The target is the omega subunit of DNA-directed RNA polymerase from Verrucomicrobiota. Its binding site comprises the start of the chain and nearby helical surfaces, where hydrophobic and charged side chains sit close together.

Target sequence: MRDDYLKEAQKVITDPNLLINVVSRRVKQLRRGHRPLVESLEKLAPEDIALREIIEGKITYEVAA

The starting design is a 93-residue minibinder: SEKEDIAILALRIHFAIYANAKDKEKEEVARSLESALDKLRALGMSKEEQVALVEEILEEYEEMLKELEDPNAEEKKKKVKALLKILKKYIAQ

The two are predicted to dock like this:
């Protein structure tokens, strides 16, 4: 998990518990075959894909209801 | 399990947060790491497995710092090694 991506994502979702929940939910979706919402020529771990999606504003905080 | 995966991700994220935290924030982050360890114990992870897990997370973090050529790598390594001692003490009690 890239330290630089984590630092940038925390500027978007400052609460670590919320950040963990968003990343965990998205990693689960990516492992199920959902399409990444960011472009990368590099092979990224699912956690790093999720962090970049947060940084680029492709996904956001969502409270389950 | 999903609950186990969330707790392990929490450990990885809070490890990195601790490495980048100011002194006044470190205690709160350490408490969050201990809470994640408590959840893993409740899910059946042994003390020996928890020690192996936090050692693996430290090694992964150090390898990531090397791959990024992080200019603060030595400072961050010192912080996470200190954190590892705190967590091992917590696991042992």

On binder helix 1, Leu9, Ala10, Ile13 and Ile17 cover target Met1, Leu6, Gln10, Pro16, Ile20, Val23 and Ser24, while Glu2 pairs with target Lys28. Binder Asn20, Tyr61, Met64 and Lys76 surround target Asp3, and Leu68 rests against target Arg2.

All structures and changes in binding here are computed, not measured. Each variant is made from and compared with the reference, the best design so far.

Problem: With L68D, does the binder become less sticky toward the target?

Solution: Yes, it is predicted to be far less sticky. Leu68, on binder helix 3, lies against target Arg2, and with aspartate no reliable pose emerges. Repulsion from target Asp3 and Asp4 may outweigh any attraction to the arginine.

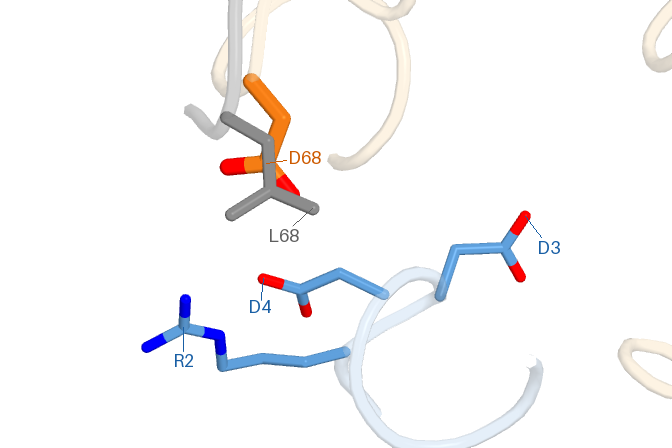
L68D, with the old side chain gray, the new one orange, and target Arg2, Asp3 and Asp4 blue. These views use one predicted model apiece and draw its polar contacts as dashes; only those that persist from model to model count as bonds in the text.

Problem: Is complex formation favoured or disfavoured by L68M?

Solution: Neither; predicted formation is about the same, and the reference stays. Methionine keeps the contact with target Arg2 and reaches Asp4, while packing on target Lys28 and Pro16 is lost elsewhere. Another uncharged side chain seems acceptable here.

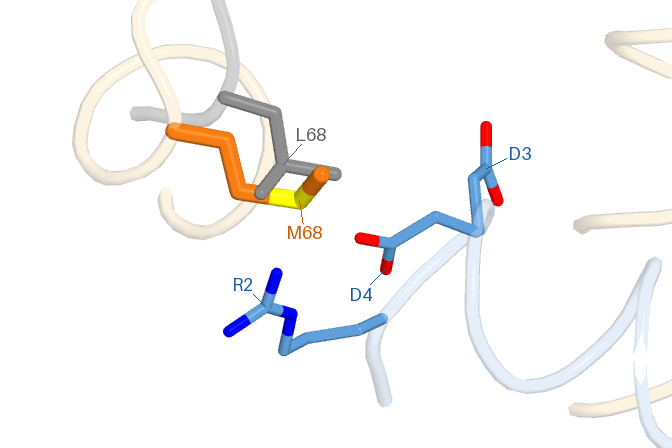
L68M beside target Arg2, Asp3 and Asp4.

Problem: If we introduce A16I, should we expect the binder to improve?

Solution: Yes, improvement is expected, and this variant becomes the reference. Ala16, on binder helix 1, only grazes target Asp3 and Leu6. Isoleucine packs against both and against Met1, probably filling space that alanine leaves empty. Elsewhere, binder Arg12 gains a salt bridge to target Glu47, and binder Ala10 loosens from target Ile20.

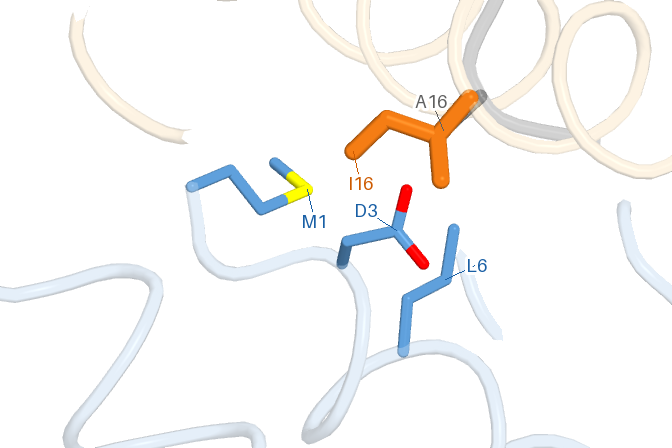
A16I with target Met1, Asp3 and Leu6.

Problem: If we make H14E+I16L+L68I, does binding suffer?

Solution: Yes, predicted binding suffers greatly. The pose shifts, with binder Glu14 settling against target Ile20 and binder Ile13 reaching target Val23. However, Leu16 loses target Asp3 and Ile68 lets go of target Arg2. Side-chain shape may matter, since both swaps merely move a branch, but the three mutations cannot be judged separately.

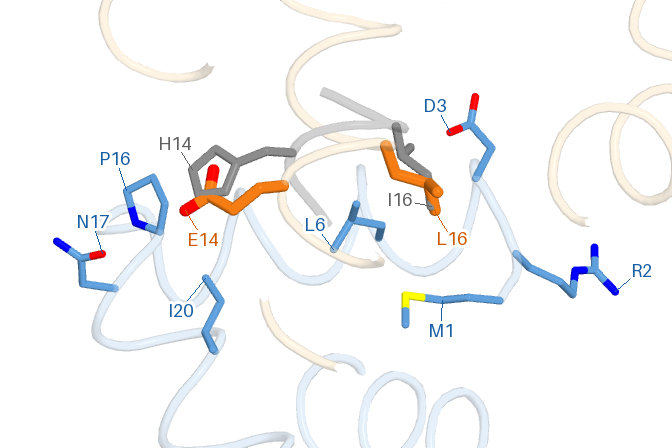
I16L and H14E with target Met1, Asp3, Leu6, Pro16 and Ile20.

Problem: How does N20G change the binder's engagement with the target?

Solution: It weakens modelled engagement. Asn20, on binder helix 1, hydrogen-bonds to target Asp3, whereas glycine makes no lasting contact. The missing bond is the likely cost, and glycine may also loosen the helix.

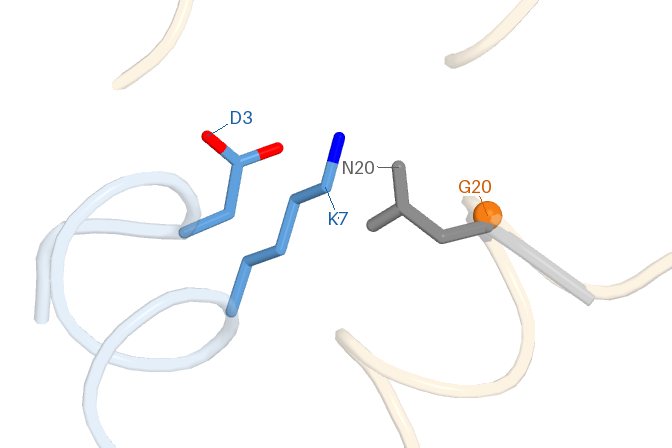
N20G near target Asp3 and Lys7.

Problem: Does N20Y make the binder less sticky?

Solution: Yes, much less, by prediction. The hydrogen bond to target Asp3 disappears, and the binder adopts another pose, with the tyrosine against target Lys28. Taken with glycine, this suggests that the position needs a compact polar partner for Asp3.

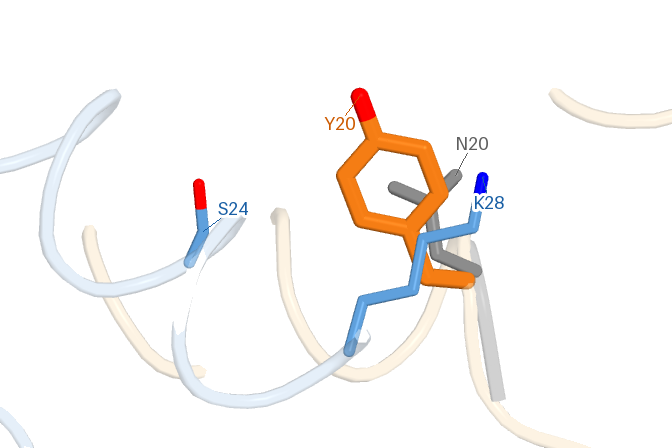
N20Y with target Ser24 and Lys28, the reference overlaid on the variant.

Problem: Does L9F+I17V+L68Y favour or disfavour complex formation?

Solution: Formation is strongly disfavoured in the prediction. In the reference, Leu9 covers target Ile20, Val23 and Ser24, Ile17 meets target Gln10 and Pro16, and Leu68 meets target Arg2. The variant has no dependable pose. The rings may crowd the interface while valine falls short, but no single cause is isolated.

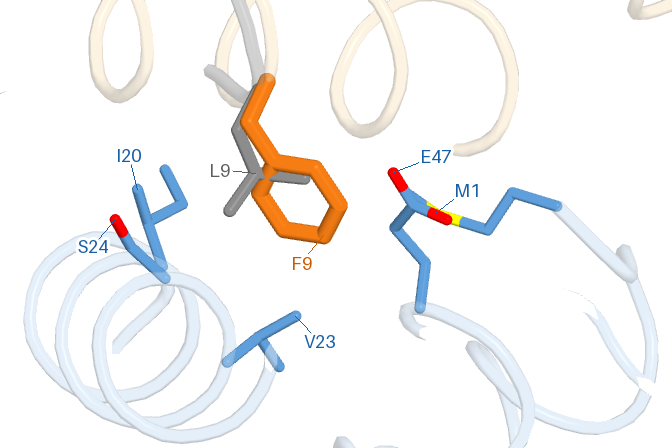
L9F overlaid on the reference pose, near target Ile20, Val23 and Ser24.

Problem: Should we expect a better binder from A10G+R12K+I17R?

Solution: Yes, expect better binding; all three mutations pass into the reference. On binder helix 1, Gly10 brushes target Ile20 as alanine does, Lys12 gives up the salt bridge to target Glu47, and Arg17 keeps the packing against target Gln10 and Pro16. Binder His14 now rests on target Ile20, which may help, though the contacts do not reveal which mutation is responsible.

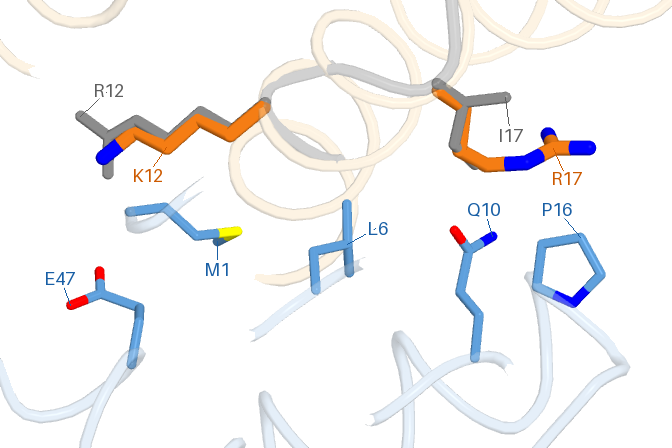
I17R and R12K with target Met1, Gln10, Pro16 and Glu47.

Problem: Would binding suffer with I6V?

Solution: No, it is predicted to hold steady, and the reference keeps Ile6. Either side chain on binder helix 1 only skims target Ile20, Asn21 and Ser24, so trimming a carbon probably removes little of use.

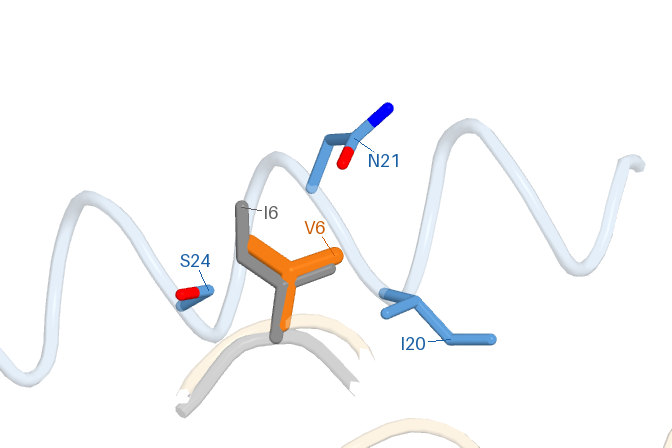
I6V beside target Ile20, Asn21 and Ser24.

Problem: What does I6F+G10W+L68Y do to engagement?

Solution: It sharply weakens computed engagement, although each new ring finds partners. Phe6 lies against target Ile20, Asn21 and Ser24, Trp10 against target Asn17 and Ile20, and Tyr68 keeps target Arg2 while hydrogen-bonding to Glu42. Meanwhile, binder His14 loses target Ile20 and binder Arg17 loses target Gln10. The added bulk may displace more useful contacts.

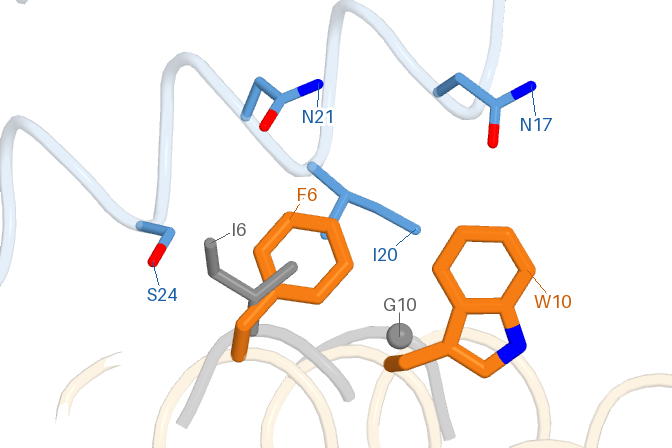
I6F and G10W with target Asn17, Ile20, Asn21 and Ser24.

Problem: Is the E2Q+K12H+I13E variant less sticky toward the target?

Solution: Yes, it is modelled as far less sticky, and cannot be placed with confidence. Binder Glu2 and Lys12 make only glancing contacts in the reference, but Ile13 nestles among target Met1, Leu6 and Ile20. Burying a charge there is plausibly costly, though the other mutations may contribute.

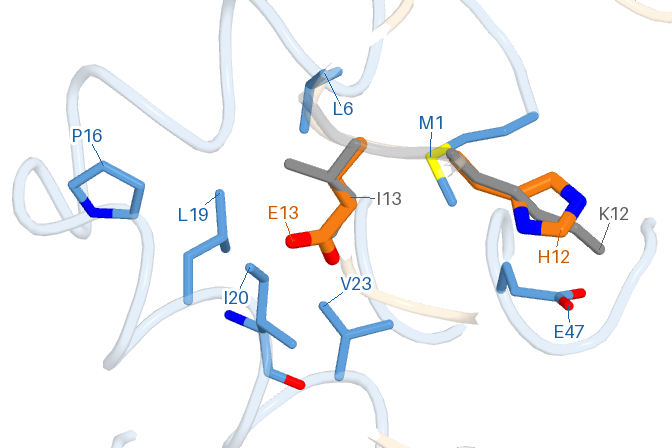
I13E and K12H overlaid on the reference pose, with target Met1, Leu6, Ile20 and Glu47.

Problem: Is formation of the complex favoured or disfavoured by K12I?

Solution: It is predicted to be heavily disfavoured, with no convincing pose. Binder Lys12 hardly reaches target Met1 and Glu47, so direct contacts do not explain the loss. A positive charge near Glu47, which arginine also supplies, may matter even without a steady salt bridge.

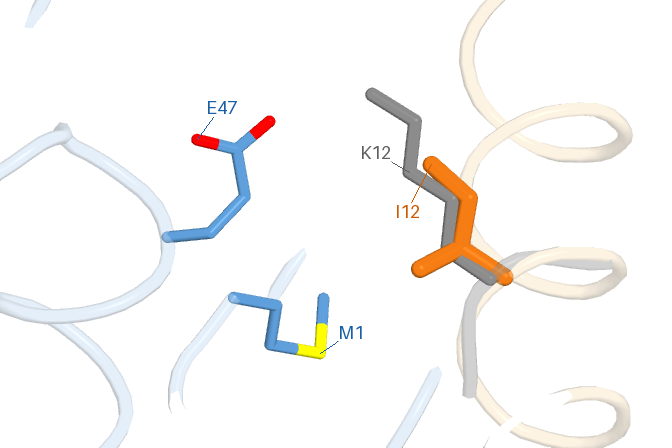
K12I overlaid on the reference pose, near target Met1 and Glu47.

Problem: If we introduce L68Q, is improvement to be expected?

Solution: No, expect no meaningful change; the reference retains Leu68. Glutamine still lies along target Arg2 and adds a hydrogen bond to it. That bond may only repay the cost of shedding water from both partners.

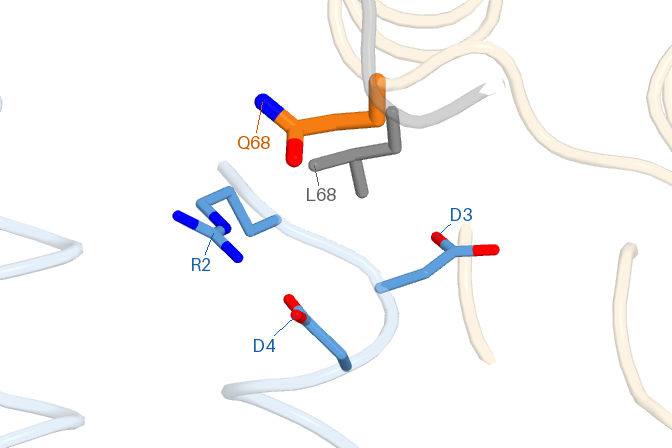
L68Q with target Arg2, Asp3 and Asp4.

Problem: If G10N+I16V+N20Y is made, does binding suffer?

Solution: Yes, computed binding suffers badly, and no trustworthy pose remains. Asn10 adds bulk near target Ile20, Val16 shortens a side chain packed against target Met1, Asp3 and Leu6, and Tyr20 replaces a hydrogen-bond partner of Asp3. N20Y alone is very damaging in an earlier reference, so it could suffice here.

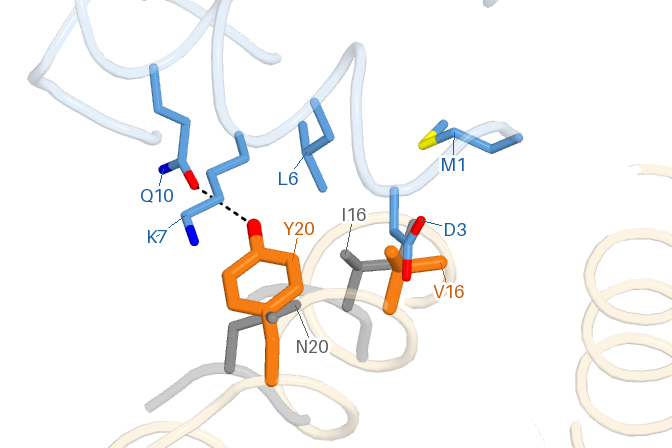
I16V and N20Y with target Met1, Asp3, Leu6, Lys7 and Gln10.

Problem: How would I13K+I16V+L68E alter engagement?

Solution: It greatly weakens predicted engagement, leaving the binder's placement uncertain. Lys13 would bring charge among target Met1, Leu6 and Ile20, Val16 would offer less packing, and Glu68 would put an acid near target Asp3 and Asp4, as L68D does. Any of these could contribute.

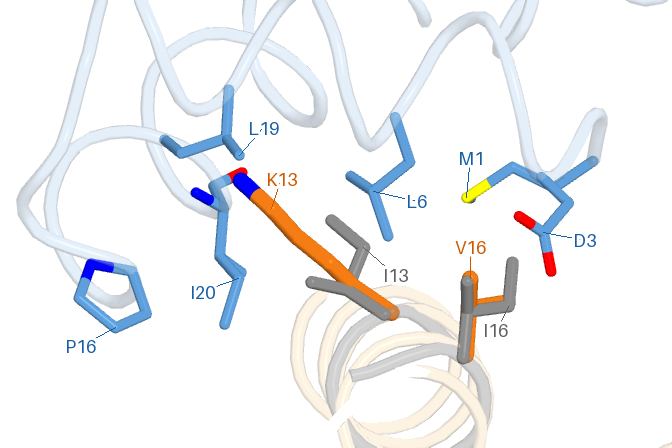
I13K and I16V overlaid on the reference pose, with target Met1, Asp3, Leu6 and Ile20.

Problem: With R17Y, does the binder lose stickiness?

Solution: Yes, it is predicted to be less sticky. Tyrosine keeps target Gln10 and Pro16 and adds Leu6, but binder His14 comes off target Ile20. A rigid ring may fit less readily here than the aliphatic portions of arginine or isoleucine.

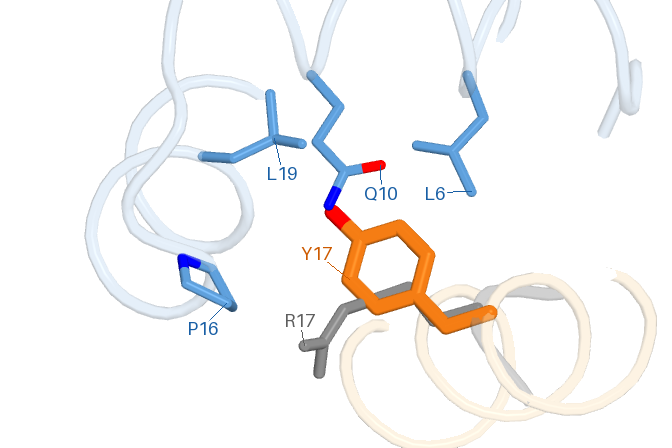
R17Y with target Leu6, Gln10, Pro16 and Leu19.

Problem: Does L9R+H14Y+Y61L favour or disfavour the complex?

Solution: The modelled complex is strongly disfavoured, and no clear pose emerges. Arg9 brings charge toward target Ile20 and Val23, Tyr14 enlarges another partner of Ile20, and Leu61, on binder helix 3, cannot supply tyrosine's hydrogen bond to target Asp3. Their separate costs are unknown.

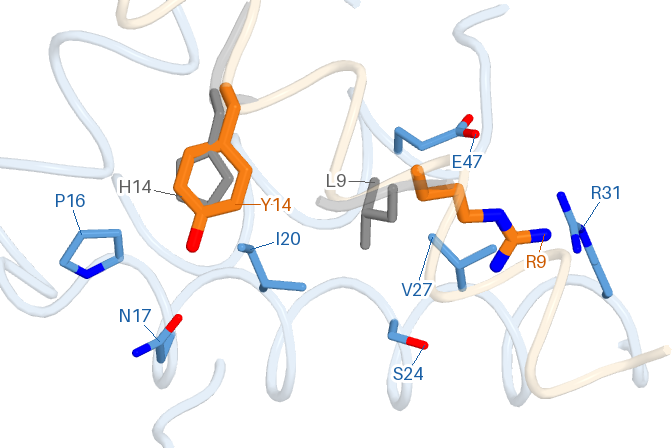
L9R and H14Y overlaid on the reference pose, with target Pro16, Ile20, Ser24 and Val27.

Problem: Should we expect E2Q+L9D+M64F to improve the binder?

Solution: No, expect a steep decline. The binder docks differently, and Gln2 has no lasting contact. Asp9 leaves target Ile20, Val23 and Ser24 for Pro16, close to the like-charged Asp15. Phe64, on binder helix 3, trades target Arg2 and Asp3 for Met1, Ile20 and Val23. The hydrophobic patch may reject the acid and accept the ring, though neither mutation is tested alone.

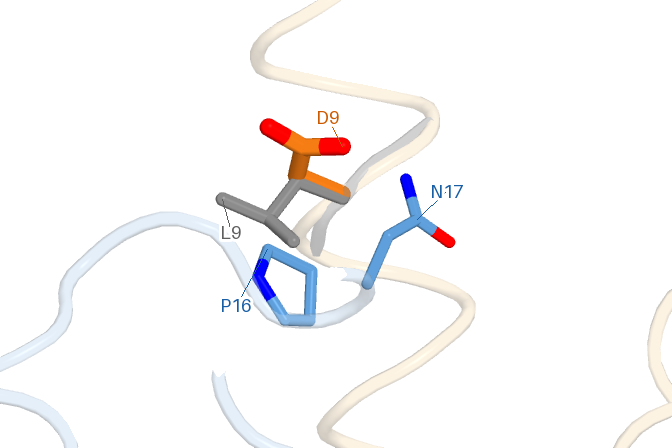
L9D with target Pro16 and Asn17, the reference overlaid on the variant.

The best design carries A10G+R12K+A16I+I17R, has a confidently modelled interface, and is predicted to bind far better than the start: SEKEDIAILGLKIHFIRYANAKDKEKEEVARSLESALDKLRALGMSKEEQVALVEEILEEYEEMLKELEDPNAEEKKKKVKALLKILKKYIAQ

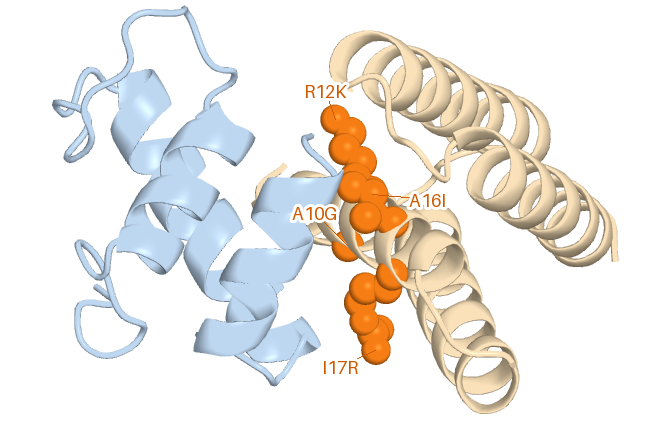
The final complex, with the target pale blue, the binder pale orange, and side chains that differ from the start as orange spheres.

Against this target, the predictions favour a hydrophobic stripe on binder helix 1: Leu9, Ile13 and Ile16 over target Met1, Leu6, Ile20 and Val23. Isoleucine in place of alanine at 16 is the one gain traced to a single mutation. Alongside, they favour His14 against target Ile20, arginine over tyrosine at 17 against target Gln10 and Pro16, and a positive residue at 12 near target Glu47.

They also favour keeping target Asp3 surrounded, with hydrogen bonds from binder Asn20 and Tyr61, a salt bridge from Lys76 and packing from Met64. Binder position 68 accepts leucine, methionine or glutamine against target Arg2. The predictions argue against an acid at 68 or losing Asn20 and, less directly because the mutations come in groups, against charges at 9 or 13 and large rings at 6 and 10.